Side-chain changes in a minibinder against a Bacteroidota ABC transporter ATPase

The binding site on this ABC transporter ATPase from Bacteroidota poses a problem of mixed chemistry. Leucine and aromatic side chains lie among charged groups and exposed loop backbone, so a binder has to cover nonpolar surface while supplying partners for the polar atoms it shields from water. The variants of a 92-residue helical minibinder described here are each compared with the incumbent, the best design up to that point. All structures and binding effects are computed predictions, and none is an experimental finding.

Target sequence: MSRVWAYIISKNLSTEELNSLKQAGINFVTGWTAHEQQLTASFEIFKDKIIIVKVNEDVTGASGCSIDKLTRFIKDAEKQFSIELLNRLLVAYKNNDDVEIVHSSKIKELLSENKISENTSVYNTSILTQSELNNWEQPLKETWLNKYLVKSN

Starting binder sequence: SLSEEELLEKFLEQVNEYESKAESGPEEFFASILESVVKVFFFLEIKKEDAEYFFGKLLQAKTKEEFIKVLREIEKKYPKFSSEPLEKILAQ

The two are predicted to dock like this:
Amino acid sequence: MSRVWAYIISKNLSTEELNSLKQAGINFVTGWTAHEQQLTASFEIFKDKIIIVKVNEDVTGASGCSIDKLTRFIKDAEKQFSIELLNRLLVAYKNNDDVEIVHSSKIKELLSENKISENTSVYNTSILTQSELNNWEQPLKETWLNKYLVKSN
Amino acid sequence: SLSEEELLEKFLEQVNEYESKAESGPEEFFASILESVVKVFFFLEIKKEDAEYFFGKLLQAKTKEEFIKVLREIEKKYPKFSSEPLEKILAQ
């Protein structure tokens, strides 16, 4: 079973910044251990907007200490790149072939302006497993964001 | 009183604050679990009073065992909330 962490990048990074972040993430997972055992892990950046970290726990499972190391890496990356990676009020939605990042407070406005709709694909970054990652795109109406929709009488 | 979306945003701001104040151990782990619980609460339309009560208990939990106990209390009242996936993650 694989565990998954997803982190929305709060702002657009340059190609150079993205390459630096990718290299830092690869270096982190290459040295990432639990109880001195190497984790079978990967680091990728989906559409330049969402960091995805995976651990294949069929080999060696992540521990509390190993997860603490991931958190420290993420917080260090926030400082290094002057970004937020731990802001759960950010929303990622699909716009054609791109991913758009907005603060949740903007969802009502975007809906009222018809820039997004109840059928807009939203990425569920609260995923915990590979199975959830395989199905992380959901229509807005089928997610927690449905509360921003205008209720019918 | 707060609207559903205002309450959701308040809870997620508290998760962000909880994680920013984390000093050691599995606190990022708990923050990820907290986020999942909050989003499931609002997807399942759990009553505001219950959401506030259970979220408050989760914020005060200091051990995995206390966290698991609250997750099971939520499932007992709202069977569509499944505690098992989160319990498996906490047990590691």

Round 1 combines E13R in the binder's first helix with F29Q in its second. In this variant, the predicted hold on the target is essentially unchanged. Arginine at position 13 rests against target L89 as glutamate does, probably because both have a nonpolar stem. Binder F29 lies against target R3 and I67, whereas glutamine only grazes R3. The lost aromatic contact carries no evident net cost in this pairing, and the starting design remains the incumbent.

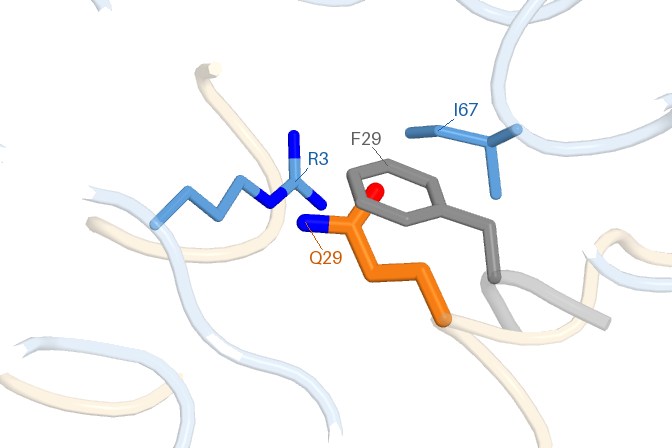
F29Q is shown beside target R3 and I67, with the old side chain gray, the new one orange and target residues blue. In every panel, a dashed line is a polar contact in that particular model; the text counts only contacts that most of the models share.

Round 2 introduces E35D and K39I into the second helix, producing a predicted loss in binding. In the incumbent, binder E35 forms a salt bridge with target R88, binder K39 leans on target W144, and both hydrogen-bond to target S126. Aspartate shortens the acid's reach, and isoleucine has no side-chain hydrogen-bond donor. The variant cannot be placed reliably on the target, and this round does not separate the two changes. Neither is kept.

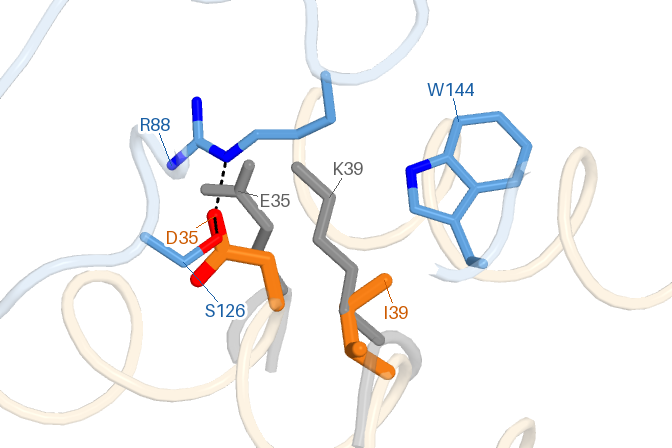
E35D and K39I are shown with target R88, S126 and W144.

Round 3 pairs V15I in the first helix with E28D in the second, and is expected to leave the binder about as able to bind. Valine and isoleucine both lie against target R88. Binder E28 only brushes the target, while D28 meets target T71 but sits near the like charge of target D68. Added contact and repulsion may offset each other. The incumbent stays.

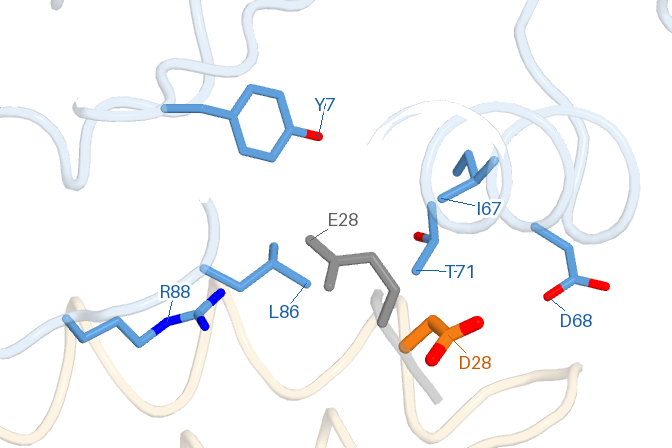
E28D is shown among target residues including I67, D68 and T71.

With S24D and I89V in round 4, the modelled hold on the target is much the same. Binder S24, in a loop, skims target D68, whereas aspartate forms a salt bridge with target R72. In the fifth helix, the smaller valine preserves the contact with target L128. The new ion pair may do little more than repay the cost of shedding water, and the changes are not retained.

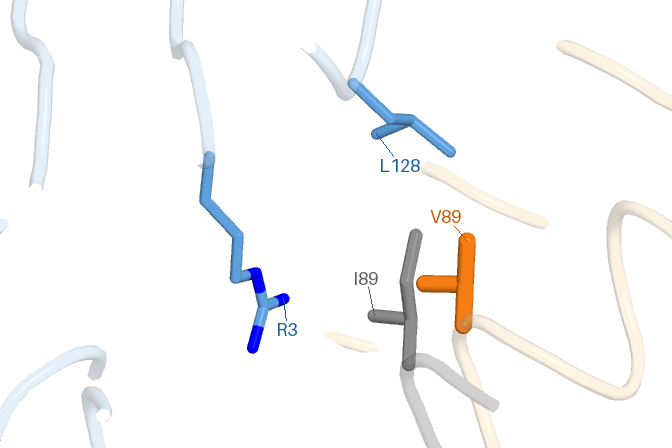
I89V is shown with target R3 and L128.

Round 5 places E9Y in the first helix and produces no appreciable net change in predicted binding. Tyrosine keeps glutamate's contact with target L89 and hydrogen bond to target Y148, and also hydrogen-bonds to the backbone of target S104 and S105. Elsewhere, binder F42 gains contact with target W144 as binder L12 loses it, and binder K39 loses its bond to target S126. The larger ring seems to redistribute interactions, and E9 stays.

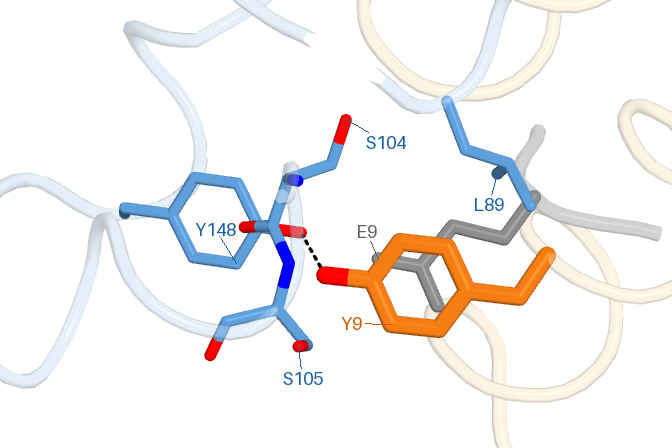
E9Y is shown with target L89, S104, S105 and Y148.

Round 6 combines E28D with K39E, which is expected to leave the binder less able to bind. No dependable bound arrangement emerges, and the variant is dropped. Glutamate reverses the charge of the lysine that meets target S126 and W144. Since E28D is tolerated alongside V15I in round 3, K39E is the likelier cause.

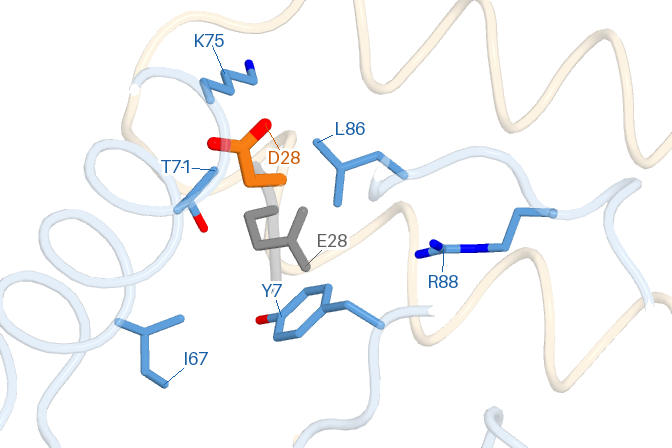
E28D is shown with target residues including Y7, I67, T71 and R88.

In the L12K and N16F variant of round 7, the predicted hold is weaker. Both positions lie in the first helix, where binder L12 nestles against target L89 and W144, and binder N16 hydrogen-bonds to target N87 and the backbone of target R88. Lysine would bring charge into a nonpolar patch, and phenylalanine cannot replace the amide's hydrogen bonds. Either could be responsible, though the variant's position on the target is uncertain. Neither is kept.

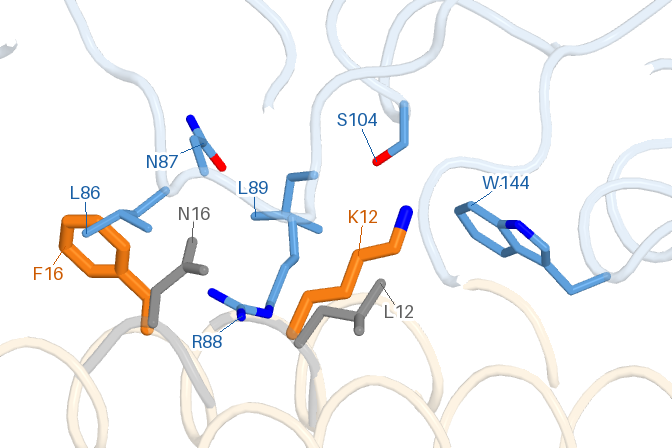
L12K and N16F, laid onto the earlier design's pose, are shown with target N87, R88, L89 and W144.

Round 8 introduces S32R and E35D into the second helix and produces a large predicted gain in binding. Binder S32 scarcely reaches target R88 and L128. Arginine extends along target W5 and L128 and hydrogen-bonds to the backbone of target V4 and I127. Its long stem suits the nonpolar side chains, while its guanidinium group suits backbone carbonyls. Binder D35 keeps the salt bridge to target R88 and the hydrogen bond to target S126. The contacts suggest a role for R32, but the gain belongs to the pair, and both changes enter the incumbent. The presence of D35 here also makes K39I the more plausible liability in round 2.

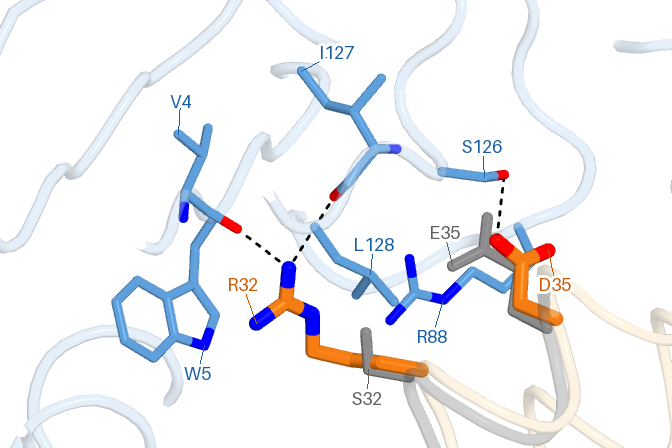
S32R and E35D are shown with target V4, W5, R88, S126, I127 and L128.

Round 9 tests K39Q alone, which is predicted to leave the binder far less able to bind. Glutamine still hydrogen-bonds to target S126 and touches target W144, so the contacts do not explain the loss. The lysine's positive charge or longer reach may matter, and K39 is retained.

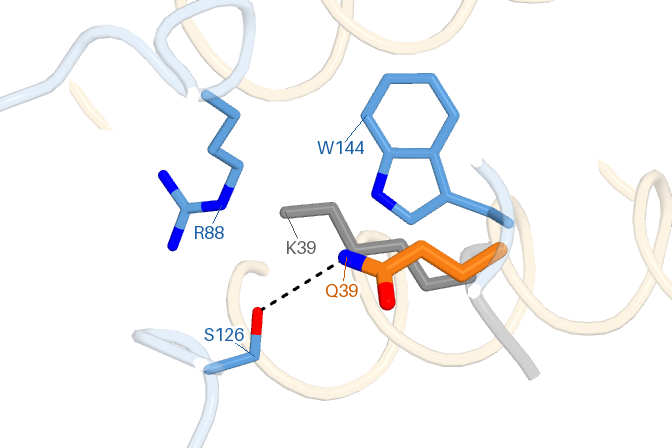
K39Q is shown with target R88, S126 and W144.

In the S20R variant of round 10, the computed hold on the target is stronger. Serine at this first-helix position makes only glancing contact with target K75. Arginine forms a salt bridge with target E78 and lies against target L86, while a backbone hydrogen bond to K75 shifts from binder E19 to R20. The longer side chain probably helps by reaching an acid and a nonpolar surface beyond serine's range. S20R is carried forward.

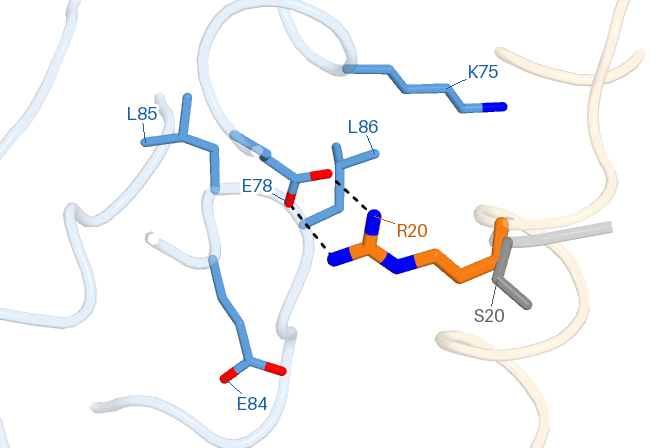
S20R is shown with target residues including K75, E78 and L86.

Introduced alone in round 11, K39E produces a large loss in predicted binding. Glutamate stays against target W144 but loses the hydrogen bond to target S126, and binder E28 loses its contacts with target W5 and I67. Together with the glutamine result, this suggests that the site prefers a positively charged donor. The incumbent stands.

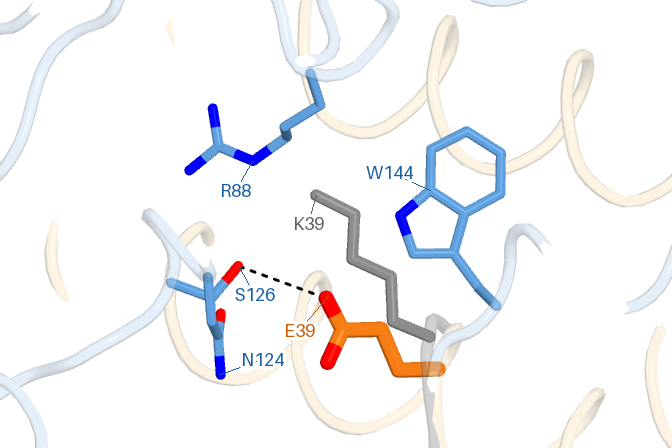
K39E is shown with target R88, N124, S126 and W144.

Round 12 pairs G25N with L58M and is expected to leave the binder much less able to bind. Binder G25, at the start of the second helix, makes a backbone hydrogen bond to target D68, while binder L58 in the third helix has no consistent target contact. A side chain at position 25 might obstruct that close approach, or methionine might disturb the binder's fold. With no trustworthy model of the complex, the cause stays open, and both are discarded.

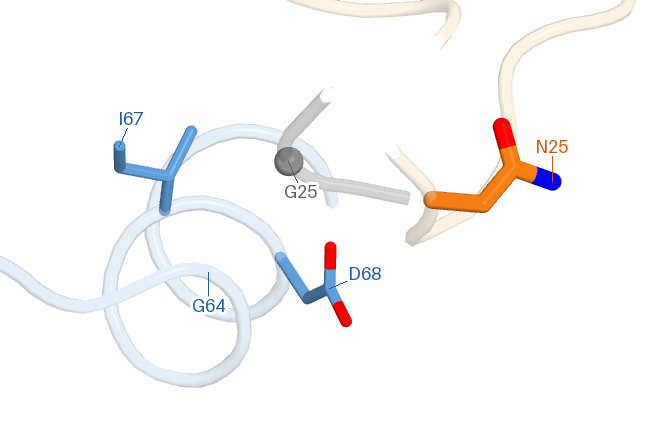
G25N, laid onto the earlier design's pose, is shown with target G64, I67 and D68.

With R20H and F29W in round 13, the predicted hold is about the same. Histidine keeps the backbone hydrogen bond to target K75 and the contact with target L86, but gives up the salt bridge to target E78. Tryptophan shifts the contact at position 29 from target R3 to I67. Either that salt bridge is dispensable or tryptophan compensates for it. Neither change is adopted.

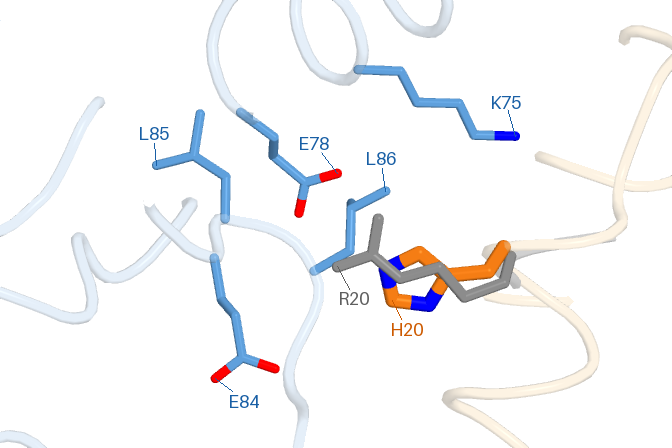
R20H is shown with target residues including K75, E78 and L86.

Round 14 brings L8A and F29T into the incumbent, producing a predicted gain in binding. Alanine in the first helix still touches target W144, and threonine replaces the phenylalanine's packing against target R3 with a hydrogen bond. Binder K39 also gains a hydrogen bond to the backbone of target R88, and binder I89 now meets R3. Smaller side chains may let the helices settle more favorably, although neither change is tested alone. Both are carried forward.

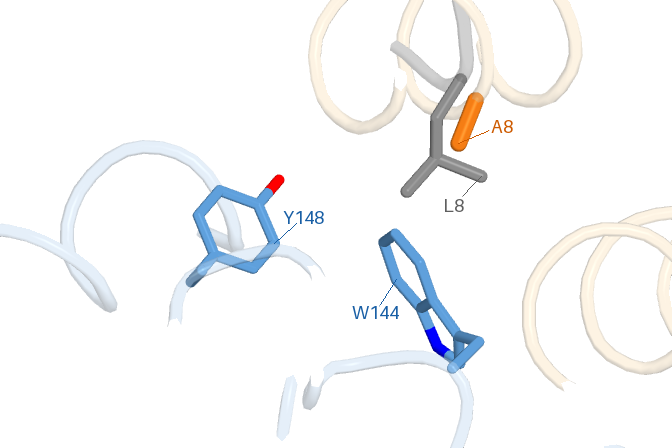
L8A is shown with target W144 and Y148.

Round 15 tests K39A, which is expected to leave the binder far less able to bind. Alanine loses the hydrogen bonds to target S126 and the backbone of target R88, and hardly reaches target W144. Every variant replacing this lysine fares worse, which suggests that the position needs length and a charged donor together. K39 stays.

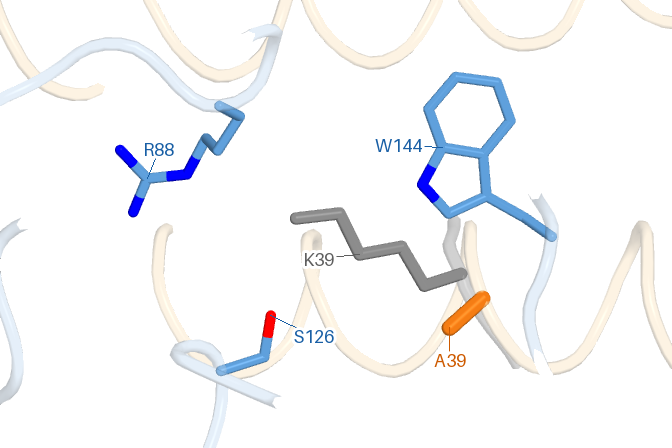
K39A is shown with target R88, S126 and W144.

In the E5A and E45D variant of round 16, the modelled hold is essentially unchanged. Alanine in the first helix gives up a salt bridge to target K108, keeps contact with target Y148 and adds contact with target K147. Aspartate at loop position 45 preserves the salt bridge to K147. The K108 pairing thus appears replaceable, and the incumbent remains.

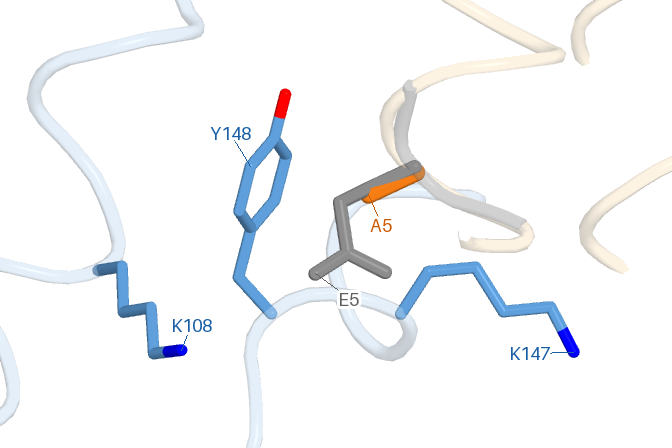
E5A is shown with target K108, K147 and Y148.

Round 17 restores two starting residues through R20S and D35E, producing a predicted loss in binding. Serine forfeits the contacts with target E78 and L86. Glutamate keeps the salt bridge to target R88 but touches target S126 without a hydrogen bond, and binder K39 loses its bond to the R88 backbone. Given round 10, R20S could account for the decline, so the value of the shorter acid is unresolved. Neither reversal is kept.

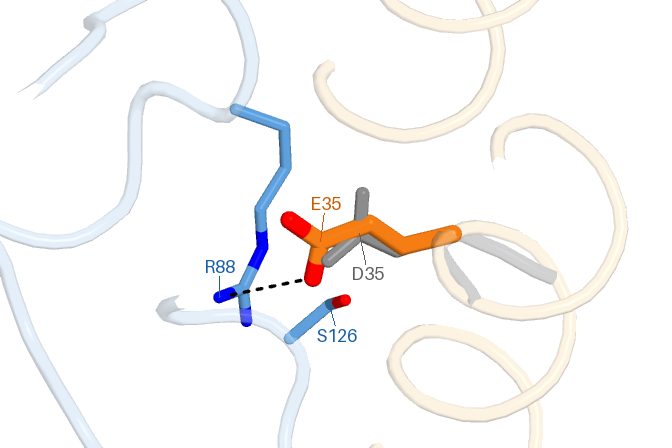
D35E is shown with target R88 and S126.

The best design overall is the incumbent from round 14, carrying L8A, S20R, F29T, S32R and E35D. It is predicted to bind far better than the starting design, and its interface is modelled with confidence.

Final binder sequence: SLSEEELAEKFLEQVNEYERKAESGPEETFARILDSVVKVFFFLEIKKEDAEYFFGKLLQAKTKEEFIKVLREIEKKYPKFSSEPLEKILAQ

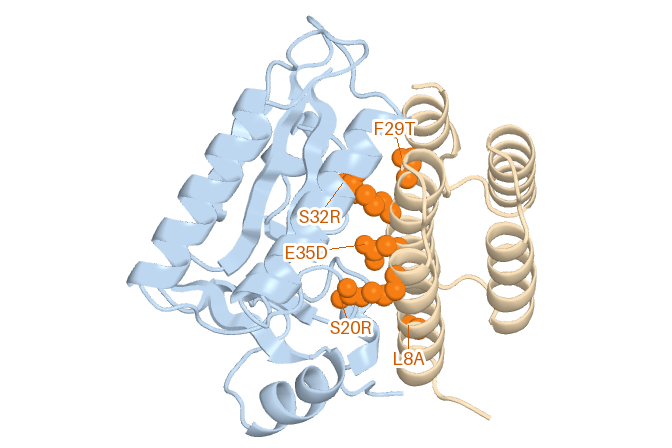
The final complex is shown with the target pale blue, the binder pale orange and the side chains that differ from the start as orange spheres.

The predictions favor a binder whose first two helices present long, positively charged side chains at specific positions. Binder K39 has the clearest support, donating hydrogen bonds to target S126 and the R88 backbone while lying against target W144. Binder R32, which reaches target backbone beside W5 and L128, is favored together with binder D35, an acid facing target R88. Position 20 does best with a side chain large enough to reach target L86, and arginine there also pairs with target E78. Nonpolar L12 and hydrogen-bonding N16 on the binder are worth keeping, as are the small A8 and T29, although the evidence for each comes from paired changes.

Binder positions 5, 9, 13, 15, 24, 45 and 89 tolerate the substitutions tried, and added contacts there bring no clear predicted benefit. The predictions argue against replacing K39, even with a neutral donor, against combining a charge at position 12 with an aromatic ring at 16, and against making G25N and L58M together.